# A minibinder against chloroplastic translation initiation factor IF-2

The target was translation initiation factor IF-2, chloroplastic, from Mesangiospermae, possibly a single domain of it.

Target sequence: MEGLLELAEEEVPLGSVKVRAVFSSGSGKAAGCMVTTGKVVQDCNVRVIRKGKEVYVGTLDSLRRVKETVKEVGAGLECGIGVDDFDEWEEGDIIEAFNTVKKARTLEEASATVTAALKDAGVQV

Starting binder sequence: SHKLKVIRREIKRLIRMLRNGEYNFSIENAFWFYYFFKDSFKKLRRKIEKRGATKEEKKLIKEIEKLLKELFSLLEKLKKEANN

Predicted structure:
């Protein structure tokens, strides 16, 4: 049985999102988004990339389809996204969704996923 | 009144984009923008009415209510056309 690993931040990629349109209320902005690969999930981490540069890293605050808050949106679907302490969206922004591994169980799940992907590609682990 | 003017301008912009067909998002995302505006306006209106709305603010509130109804009607029409 593998013992507990030192607590360290490790990113596990979830998906990629493109911002298609932005509207303002004067108090905040709404980003209308398309998930391009993978998925976006409630409470995941996100990073916003603009012209190849990271302009924000934080936590997803809201994930909605139309008026319904949802737990997950997959590739090919559209959604509205809000994040903590950031509303300076611009059209063309790329949102990278990921999870941060903080517990041994979470690290073990991430390791198993990588191992499974390597086996599918024919790489012996 | 500044935030009310922003909301009014942005709703008009969305309506214009939808009528002209000049948009790169789905009708589903457009409905989401509608609910974003509706919720934001509801919160702002509550704050303004609690402190006492000015004459200008009352006029803007009525205009925004009309625009939201117009936007929703347009979205329902577009949704119906997309399903046909």
């Amino acid at each position: 049985m593998e013992g507990l690993l030192e607590l360290a931040e490790e990113e596990v990629p979830l998906g990629s999102v493109k911002v298609r349109a932005v509207f303002s209320s004067g108090s905040g902005k709404a980003a209308g988004c398309m998930v391009t690969t993978g998925k976006v999930v409630q409470d995941c981490n996100v990073r916003v990339i603009r012209k190849g540069k990271e302009v924000y890293v934080g936590t997803l605050d809201s994930l909605r389809r139309v008026k319904e808050t949802v737990k997950e949106v997959g590739a090919g679907l559209e959604c509205g996204i809000g994040v903590d302490d950031f509303d300076e969206w611009e059209e063309g922004d790329i949102i990278e969704a990921f999870n941060t591994v903080k517990k041994a169980r979470t690290l073990e799940e991430a390791s198993a996923t990588v191992t499974a992907a390597l086996k599918d590609a024919g790489v012996q682990v | 009144s500044h935030k009310l003017k922003v909301i009014r301008r942005e709703i008009k912009r969305l309506i214009r984009m939808l009528r002209n067909g000049e948009y790169n998002f789905s009708i589903e995302n457009a409905f989401w923008f509608y609910y974003f505006f509706k919720d934001s306006f509801k919160k702002l209106r509550r704050k303004i009415e609690k402190r006492g709305a000015t004459k200008e603010e009352k006029k803007l509130i009525k205009e925004i209510e009309k625009l939201l109804k117009e936007l929703f009607s347009l979205l329902e029409k577009l949704k119906k056309e997309a399903n046909n």

Every structure and outcome described here came from computation, and none from measurement.

## The aromatic face of helix 2

W32E in the binder gave a variant predicted to bind far more poorly than the starting sequence. W32, on the binder's second helix, had lain against target A30, A31, R64, V66 and G80. With glutamate there, the binder could not be placed reliably on the target. The nearby arginine might seem to invite an acid, but the patch is mostly small or nonpolar residues, and the substitution probably traded a broad hydrophobic contact for a charge that was costly to bury.

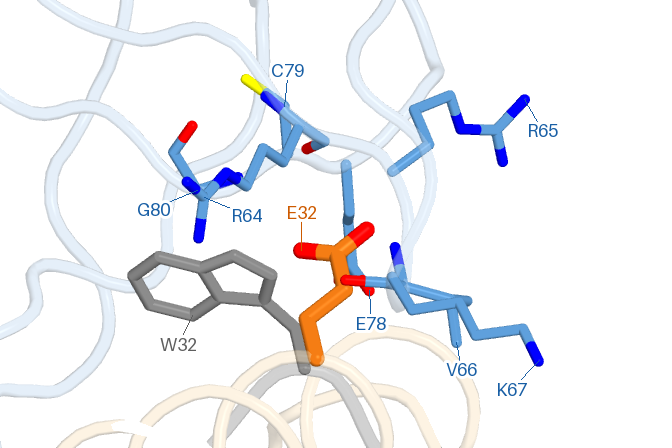
W32E laid onto the parent's pose near target R64, V66 and G80, with the old side chain gray, the new one orange and target residues blue. These views use one predicted model apiece and draw its polar contacts as dashes; the text counts only contacts that most of the models share.

Predicted binding after F31L and F36I, both in helix 2, deteriorated sharply. Binder F31 had only grazed target V66, whereas F36 had rested on target S24, S25, K29 and A30. The variant had no trustworthy pose. Position 36 had more contact to lose, and β-branched isoleucine suits a helix less well than leucine does, but the two effects could not be separated.

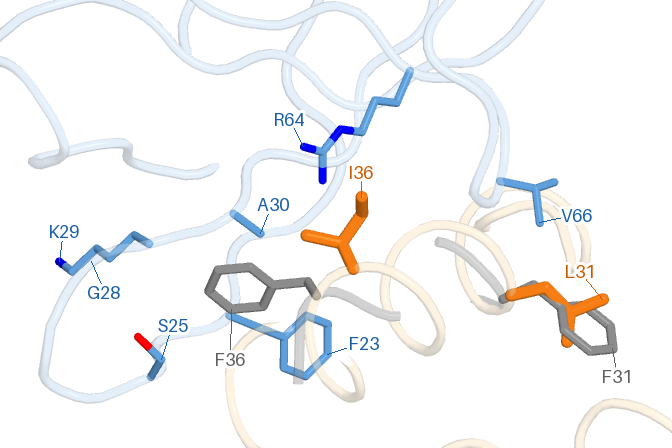
F36I and F31L laid onto the parent's pose, with target S25, K29, A30 and V66.

W32D with F36Y seemed to diminish affinity greatly, and again the model settled on no convincing complex. Aspartate put a short, charged side chain where the binder's tryptophan had covered target A30 and V66, while tyrosine added a hydroxyl to the ring beside target S25. The resemblance to W32E made the acid a likely cause, leaving the effect of the tyrosine unknown.

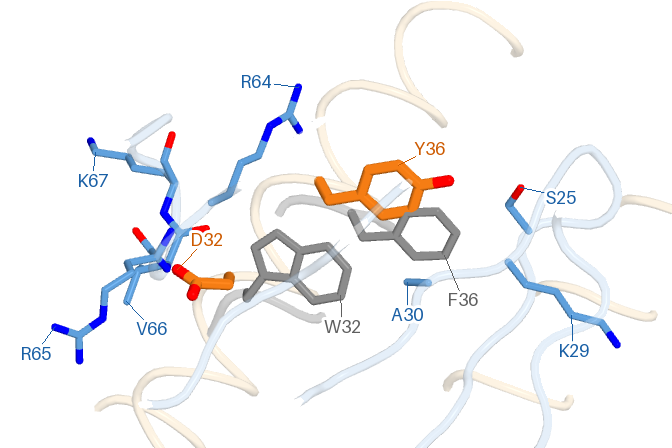
F36Y and W32D laid onto the parent's pose, with target S25, A30, R64 and V66.

## The start of helix 2 and the surface around target F23

Once N29L and S73K were introduced, the modelled interaction strengthened markedly, and this variant became the parent sequence. Binder N29, early in helix 2, had touched only target E78. Leucine kept that contact and reached target G32 and C79, plausibly because a nonpolar side chain could settle against this small-residue surface without giving up hydrogen bonds to water. Binder E28 also came to rest on target V66, while binder N24 lost a hydrogen bond to the target R20 backbone and binder F25 left target F23. Position 73, on helix 3, made no lasting contact as either serine or lysine. The contacts pointed to the leucine, though it was never tested alone.

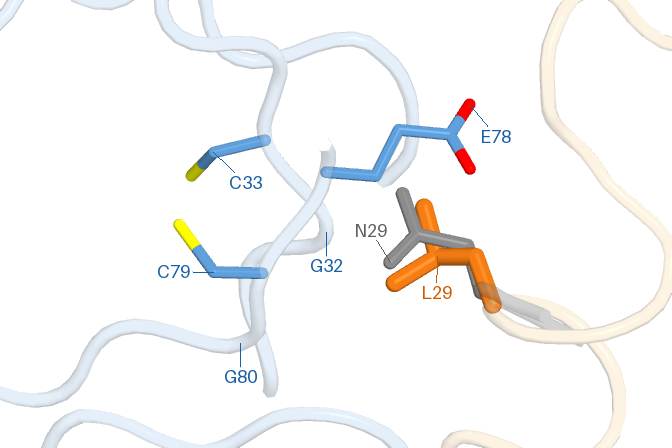
N29L with target G32, E78 and C79.

For L14F with F37Y, predicted affinity fell far below that of the parent sequence. Binder L14 in helix 1 and F37 in helix 2 had both leaned on target F23, and both replacements still did. Y37 also reached target S24 and hydrogen-bonded to its backbone, and binder F25 regained target F23. Along helix 1, however, K3 lost target G26, V6 lost target S24 and E10 no longer lay against target F23. The added bulk may have nudged that helix out of place.

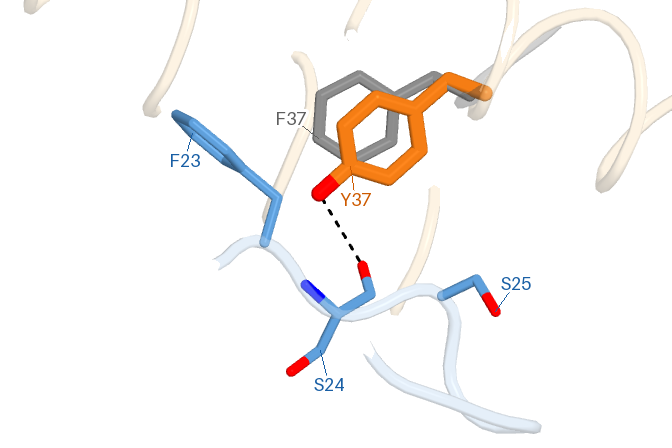
F37Y with target F23, S24 and S25.

E28A and F33R together made what was likely a far poorer binder than the parent sequence. Both positions lie in helix 2, where E28 had touched target V66 and F33 had covered target A21, F23, A30 and G32. No dependable pose emerged. A charged arginine would be hard to accommodate on so nonpolar a patch, although the shortening of E28 could have contributed.

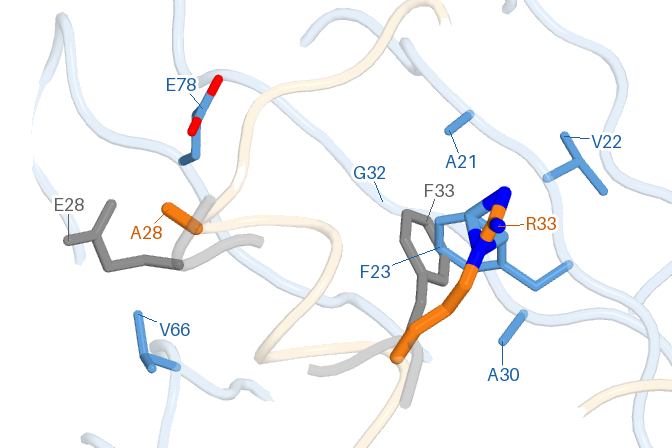
F33R and E28A with target A21, F23, A30, G32 and V66.

Computed binding after E10L and L29H deteriorated severely, leaving the binder's position uncertain. E10, in helix 1, had lain against target F23 and S24 and hydrogen-bonded to the S24 backbone, which a leucine side chain cannot do. Histidine meanwhile put a polar ring where binder L29 had met target G32, E78 and C79. Either change might have been enough.

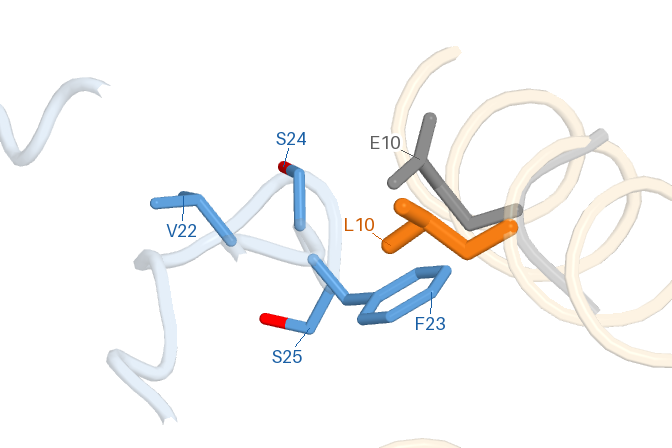
E10L laid onto the parent's pose, with target V22, F23, S24 and S25.

F33V with Y35Q seemed to diminish affinity. Valine still touched target F23 but fell short of A21, A30 and G32, which the phenylalanine had covered. Further along helix 2, Y35 had rested on target V66 and K67, and glutamine found no stable partner. Other contacts went too: binder E10 with target F23, binder E28 with target V66, and binder L29 with target C79. The smaller side chains apparently left too much surface uncovered, though their shares of the loss were unclear.

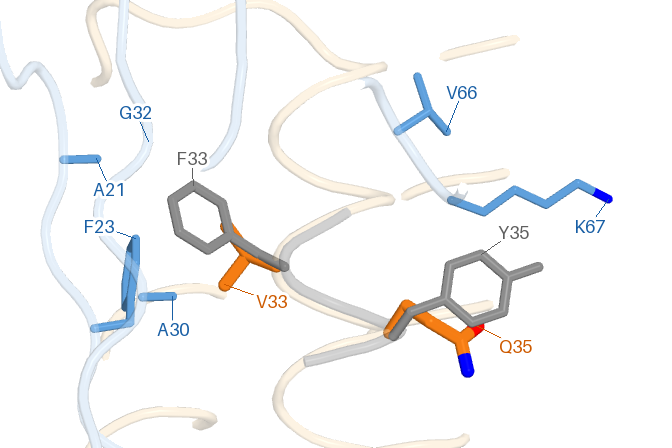
F33V and Y35Q with target A21, F23, A30, G32, V66 and K67.

## The patch beside target R64 and the S24–G28 stretch

Once W32F was introduced, the predicted interaction strengthened, and the substitution was carried forward. In the parent, the tryptophan had contacted target A30, A31, V66 and G80. Phenylalanine gave up A31, kept the others and lay against target R64, which also formed a salt bridge with binder D39. Binder N24 drew away from target R20, and binder E28 from target V66. Taken with the acidic variants, this suggested that the site preferred a hydrophobic ring, with the smaller one fitting more comfortably beside the arginine.

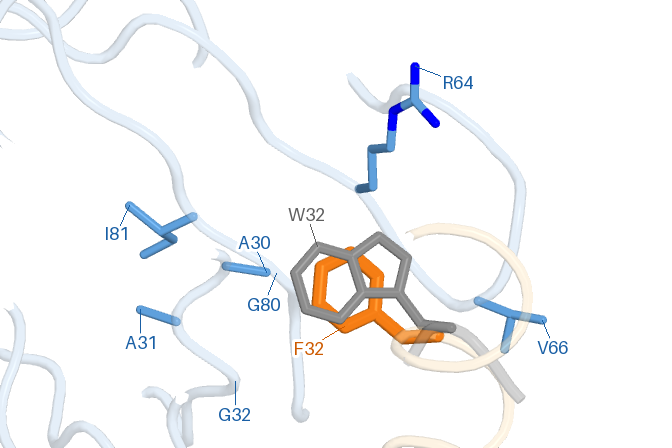
W32F with target A30, A31, R64, V66 and G80.

With L14F and F37Y made in this new parent sequence, predicted affinity was diminished. As before, binder F14 stayed on target F23, binder F25 joined it, and Y37 hydrogen-bonded to the target S24 backbone, now touching S25 as well. Binder K3 and V6 both lost target G26, and V6 also lost target S24. The local gains again seemed to come at the expense of the start of helix 1.

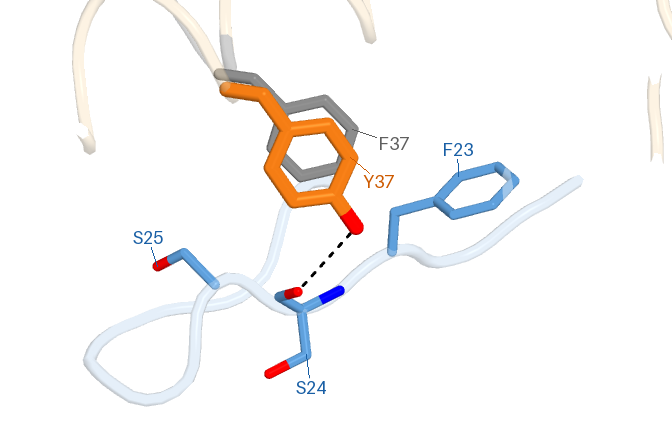
F37Y beside target F23, S24 and S25.

F36Q and D39Y gave a binder likely on par with the parent sequence, and were not retained. Binder F36 had covered target S24, S25, K29 and A30, whereas glutamine only brushed S25, A30 and R64. Y39 gave up the salt bridge to target R64 and found no lasting replacement. Binder V6 lost target S24 and G26, but binder I7, F33 and F37 picked up target G26, A31 and S25, respectively, which may have compensated. Neither the ring at 36 nor the salt bridge appeared indispensable.

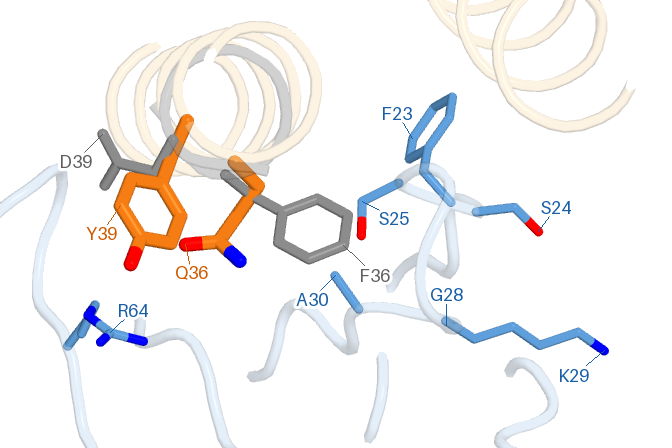
F36Q and D39Y with target S24, S25, K29, A30 and R64.

Predicted binding after F37Y alone deteriorated steeply. Where the phenylalanine had touched only target F23, tyrosine added S24, S25 and the hydrogen bond to the S24 backbone. Binder E10 lost its own bond to that backbone along with its contact with target F23, and binder F36 lost target S24. New contacts from binder K3 to target S27 and binder V6 to target S25 did not make up for this. An added hydroxyl was therefore sufficient for a large predicted loss. Since the E10 bond had survived in the earlier Y37 variants, the common thread was probably a broader disturbance of how helix 1 sat on the target.

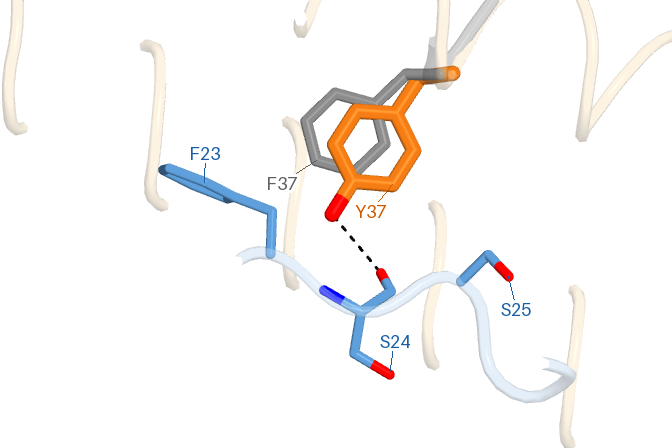
F37Y and the target stretch F23, S24 and S25.

## Around target E78 and F23

L29Y seemed to diminish affinity. Tyrosine kept the leucine's contacts with target E78 and C79, exchanged G32 for V66 and hydrogen-bonded to the backbone of target C79 and G80. Binder N24 also returned to target R20. However, target R64 lost both its contact with binder F32 and its salt bridge with binder D39. The larger ring may have crowded F32, a helical turn away, at a cost the new hydrogen bonds did not repay.

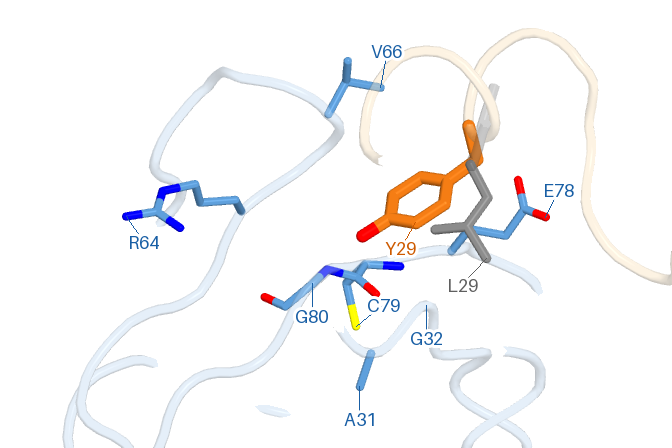
L29Y with target G32, R64, V66, E78, C79 and G80.

Once R13I and F37Y were introduced, the modelled interaction weakened greatly. R13, in the binder's helix 1, had lain along target F23 and hydrogen-bonded to the target V22 backbone; isoleucine made only a glancing contact with F23. Y37 again bonded to the target S24 backbone, while binder E10 lost that bond and its contact with target F23. Binder S26 also lost its backbone hydrogen bond to target E78. Because F37Y alone had been so costly, this variant said little about R13I.

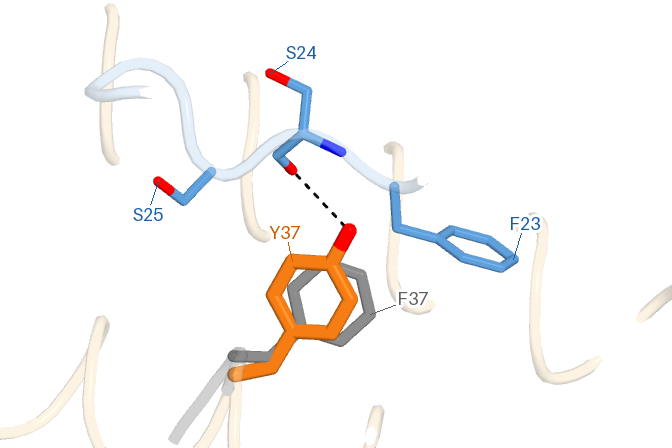
F37Y shown against target F23, S24 and S25.

For F36L, predicted affinity was retained, and the parent sequence stayed unchanged. Leucine held target S25 and A30 but not S24 or K29. Binder V6 lost target S24 and binder F32 lost target A30, while binder S40 gained target S25 and binder E28 formed a salt bridge with target R65. Like the glutamine variant, this suggested that neighbours could adjust to a smaller side chain at 36. It also left the earlier result for F31L with F36I unexplained by simple loss of that ring.

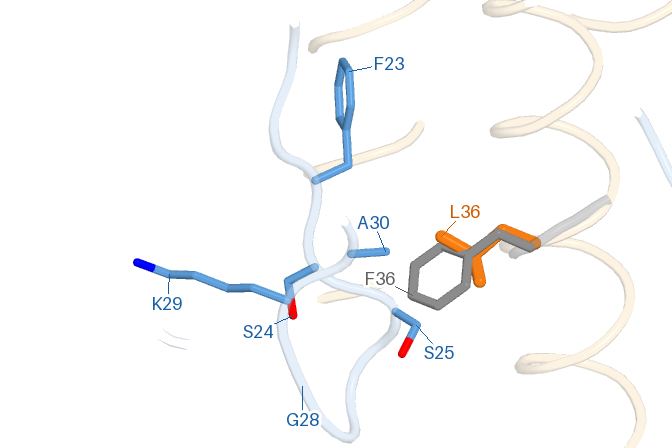
F36L with target S24, S25, K29 and A30.

H2R and S26G produced what was likely a better binder than the parent sequence, and both were kept. Position 2, at the start of helix 1, had no lasting target contact before or after. Binder S26, in the loop leading into helix 2, had hydrogen-bonded to target E78 through both side chain and backbone, and glycine kept the backbone bond. Binder L29 gained its own backbone bond to target E78, and binder E28 formed a salt bridge with target R65, although it also came close to the like charge of E78. Binder F36 lost target K29. Glycine may have let the loop settle more favorably around E78, but a contribution from H2R could not be excluded.

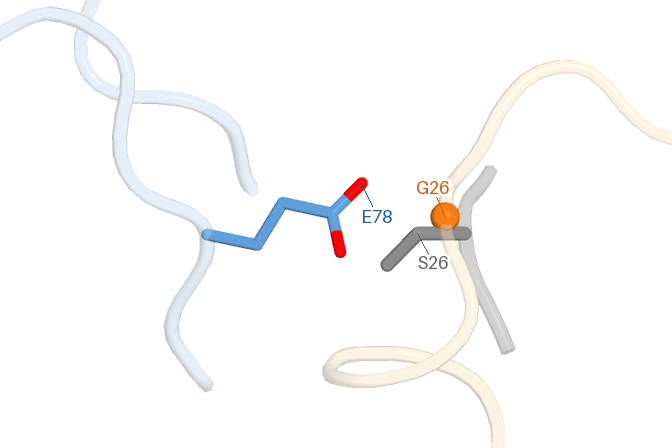
S26G with target E78.

## The whole interface

The best design carried H2R, S26G, N29L, W32F and S73K. It was predicted to bind far better than the starting sequence, with a confidently modelled interface.

Final binder sequence: SRKLKVIRREIKRLIRMLRNGEYNFGIELAFFFYYFFKDSFKKLRRKIEKRGATKEEKKLIKEIEKLLKELFKLLEKLKKEANN

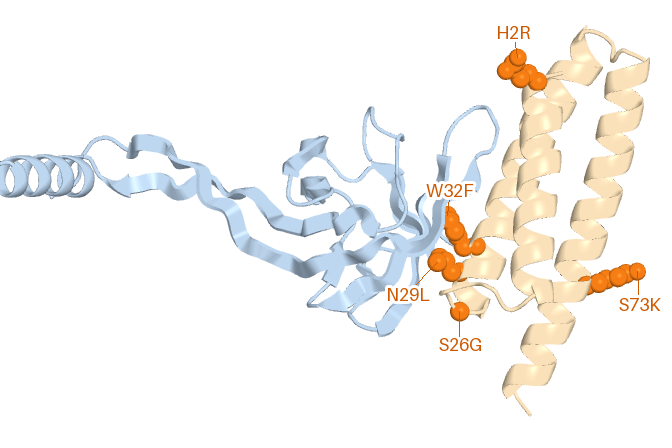
The final complex, with the target pale blue, the binder pale orange and side chains that differ from the start as orange spheres.

The predictions favored a hydrophobic face on helix 2, matched in size to the target's strands. At binder position 32, phenylalanine was preferred to tryptophan against target A30, R64, V66 and G80. At 29, leucine was preferred to tyrosine over target G32, E78 and C79. The best design also kept F33 across target A21, F23, A30 and G32, and Y35 on target V66 and K67, though these were only changed in pairs. Target F23 was enclosed by binder L14, M17, F33 and F37, with phenylalanine strongly favored over tyrosine at 37. Position 36 was more forgiving, accepting leucine or, alongside D39Y, glutamine.

Around this core, the favored design used binder E10 and R13 to hydrogen-bond to the target backbone at S24 and V22, and the backbone of binder G26 and L29 to hold target E78. Binder E28 and D39 paired with target R65 and R64, although the D39 bridge appeared expendable.

The predictions argued against acids at 32, and more tentatively against a charged or small residue at 33. They also disfavored tyrosine at 29 and 37, where new hydrogen bonds came with the loss of contacts made by neighbouring residues.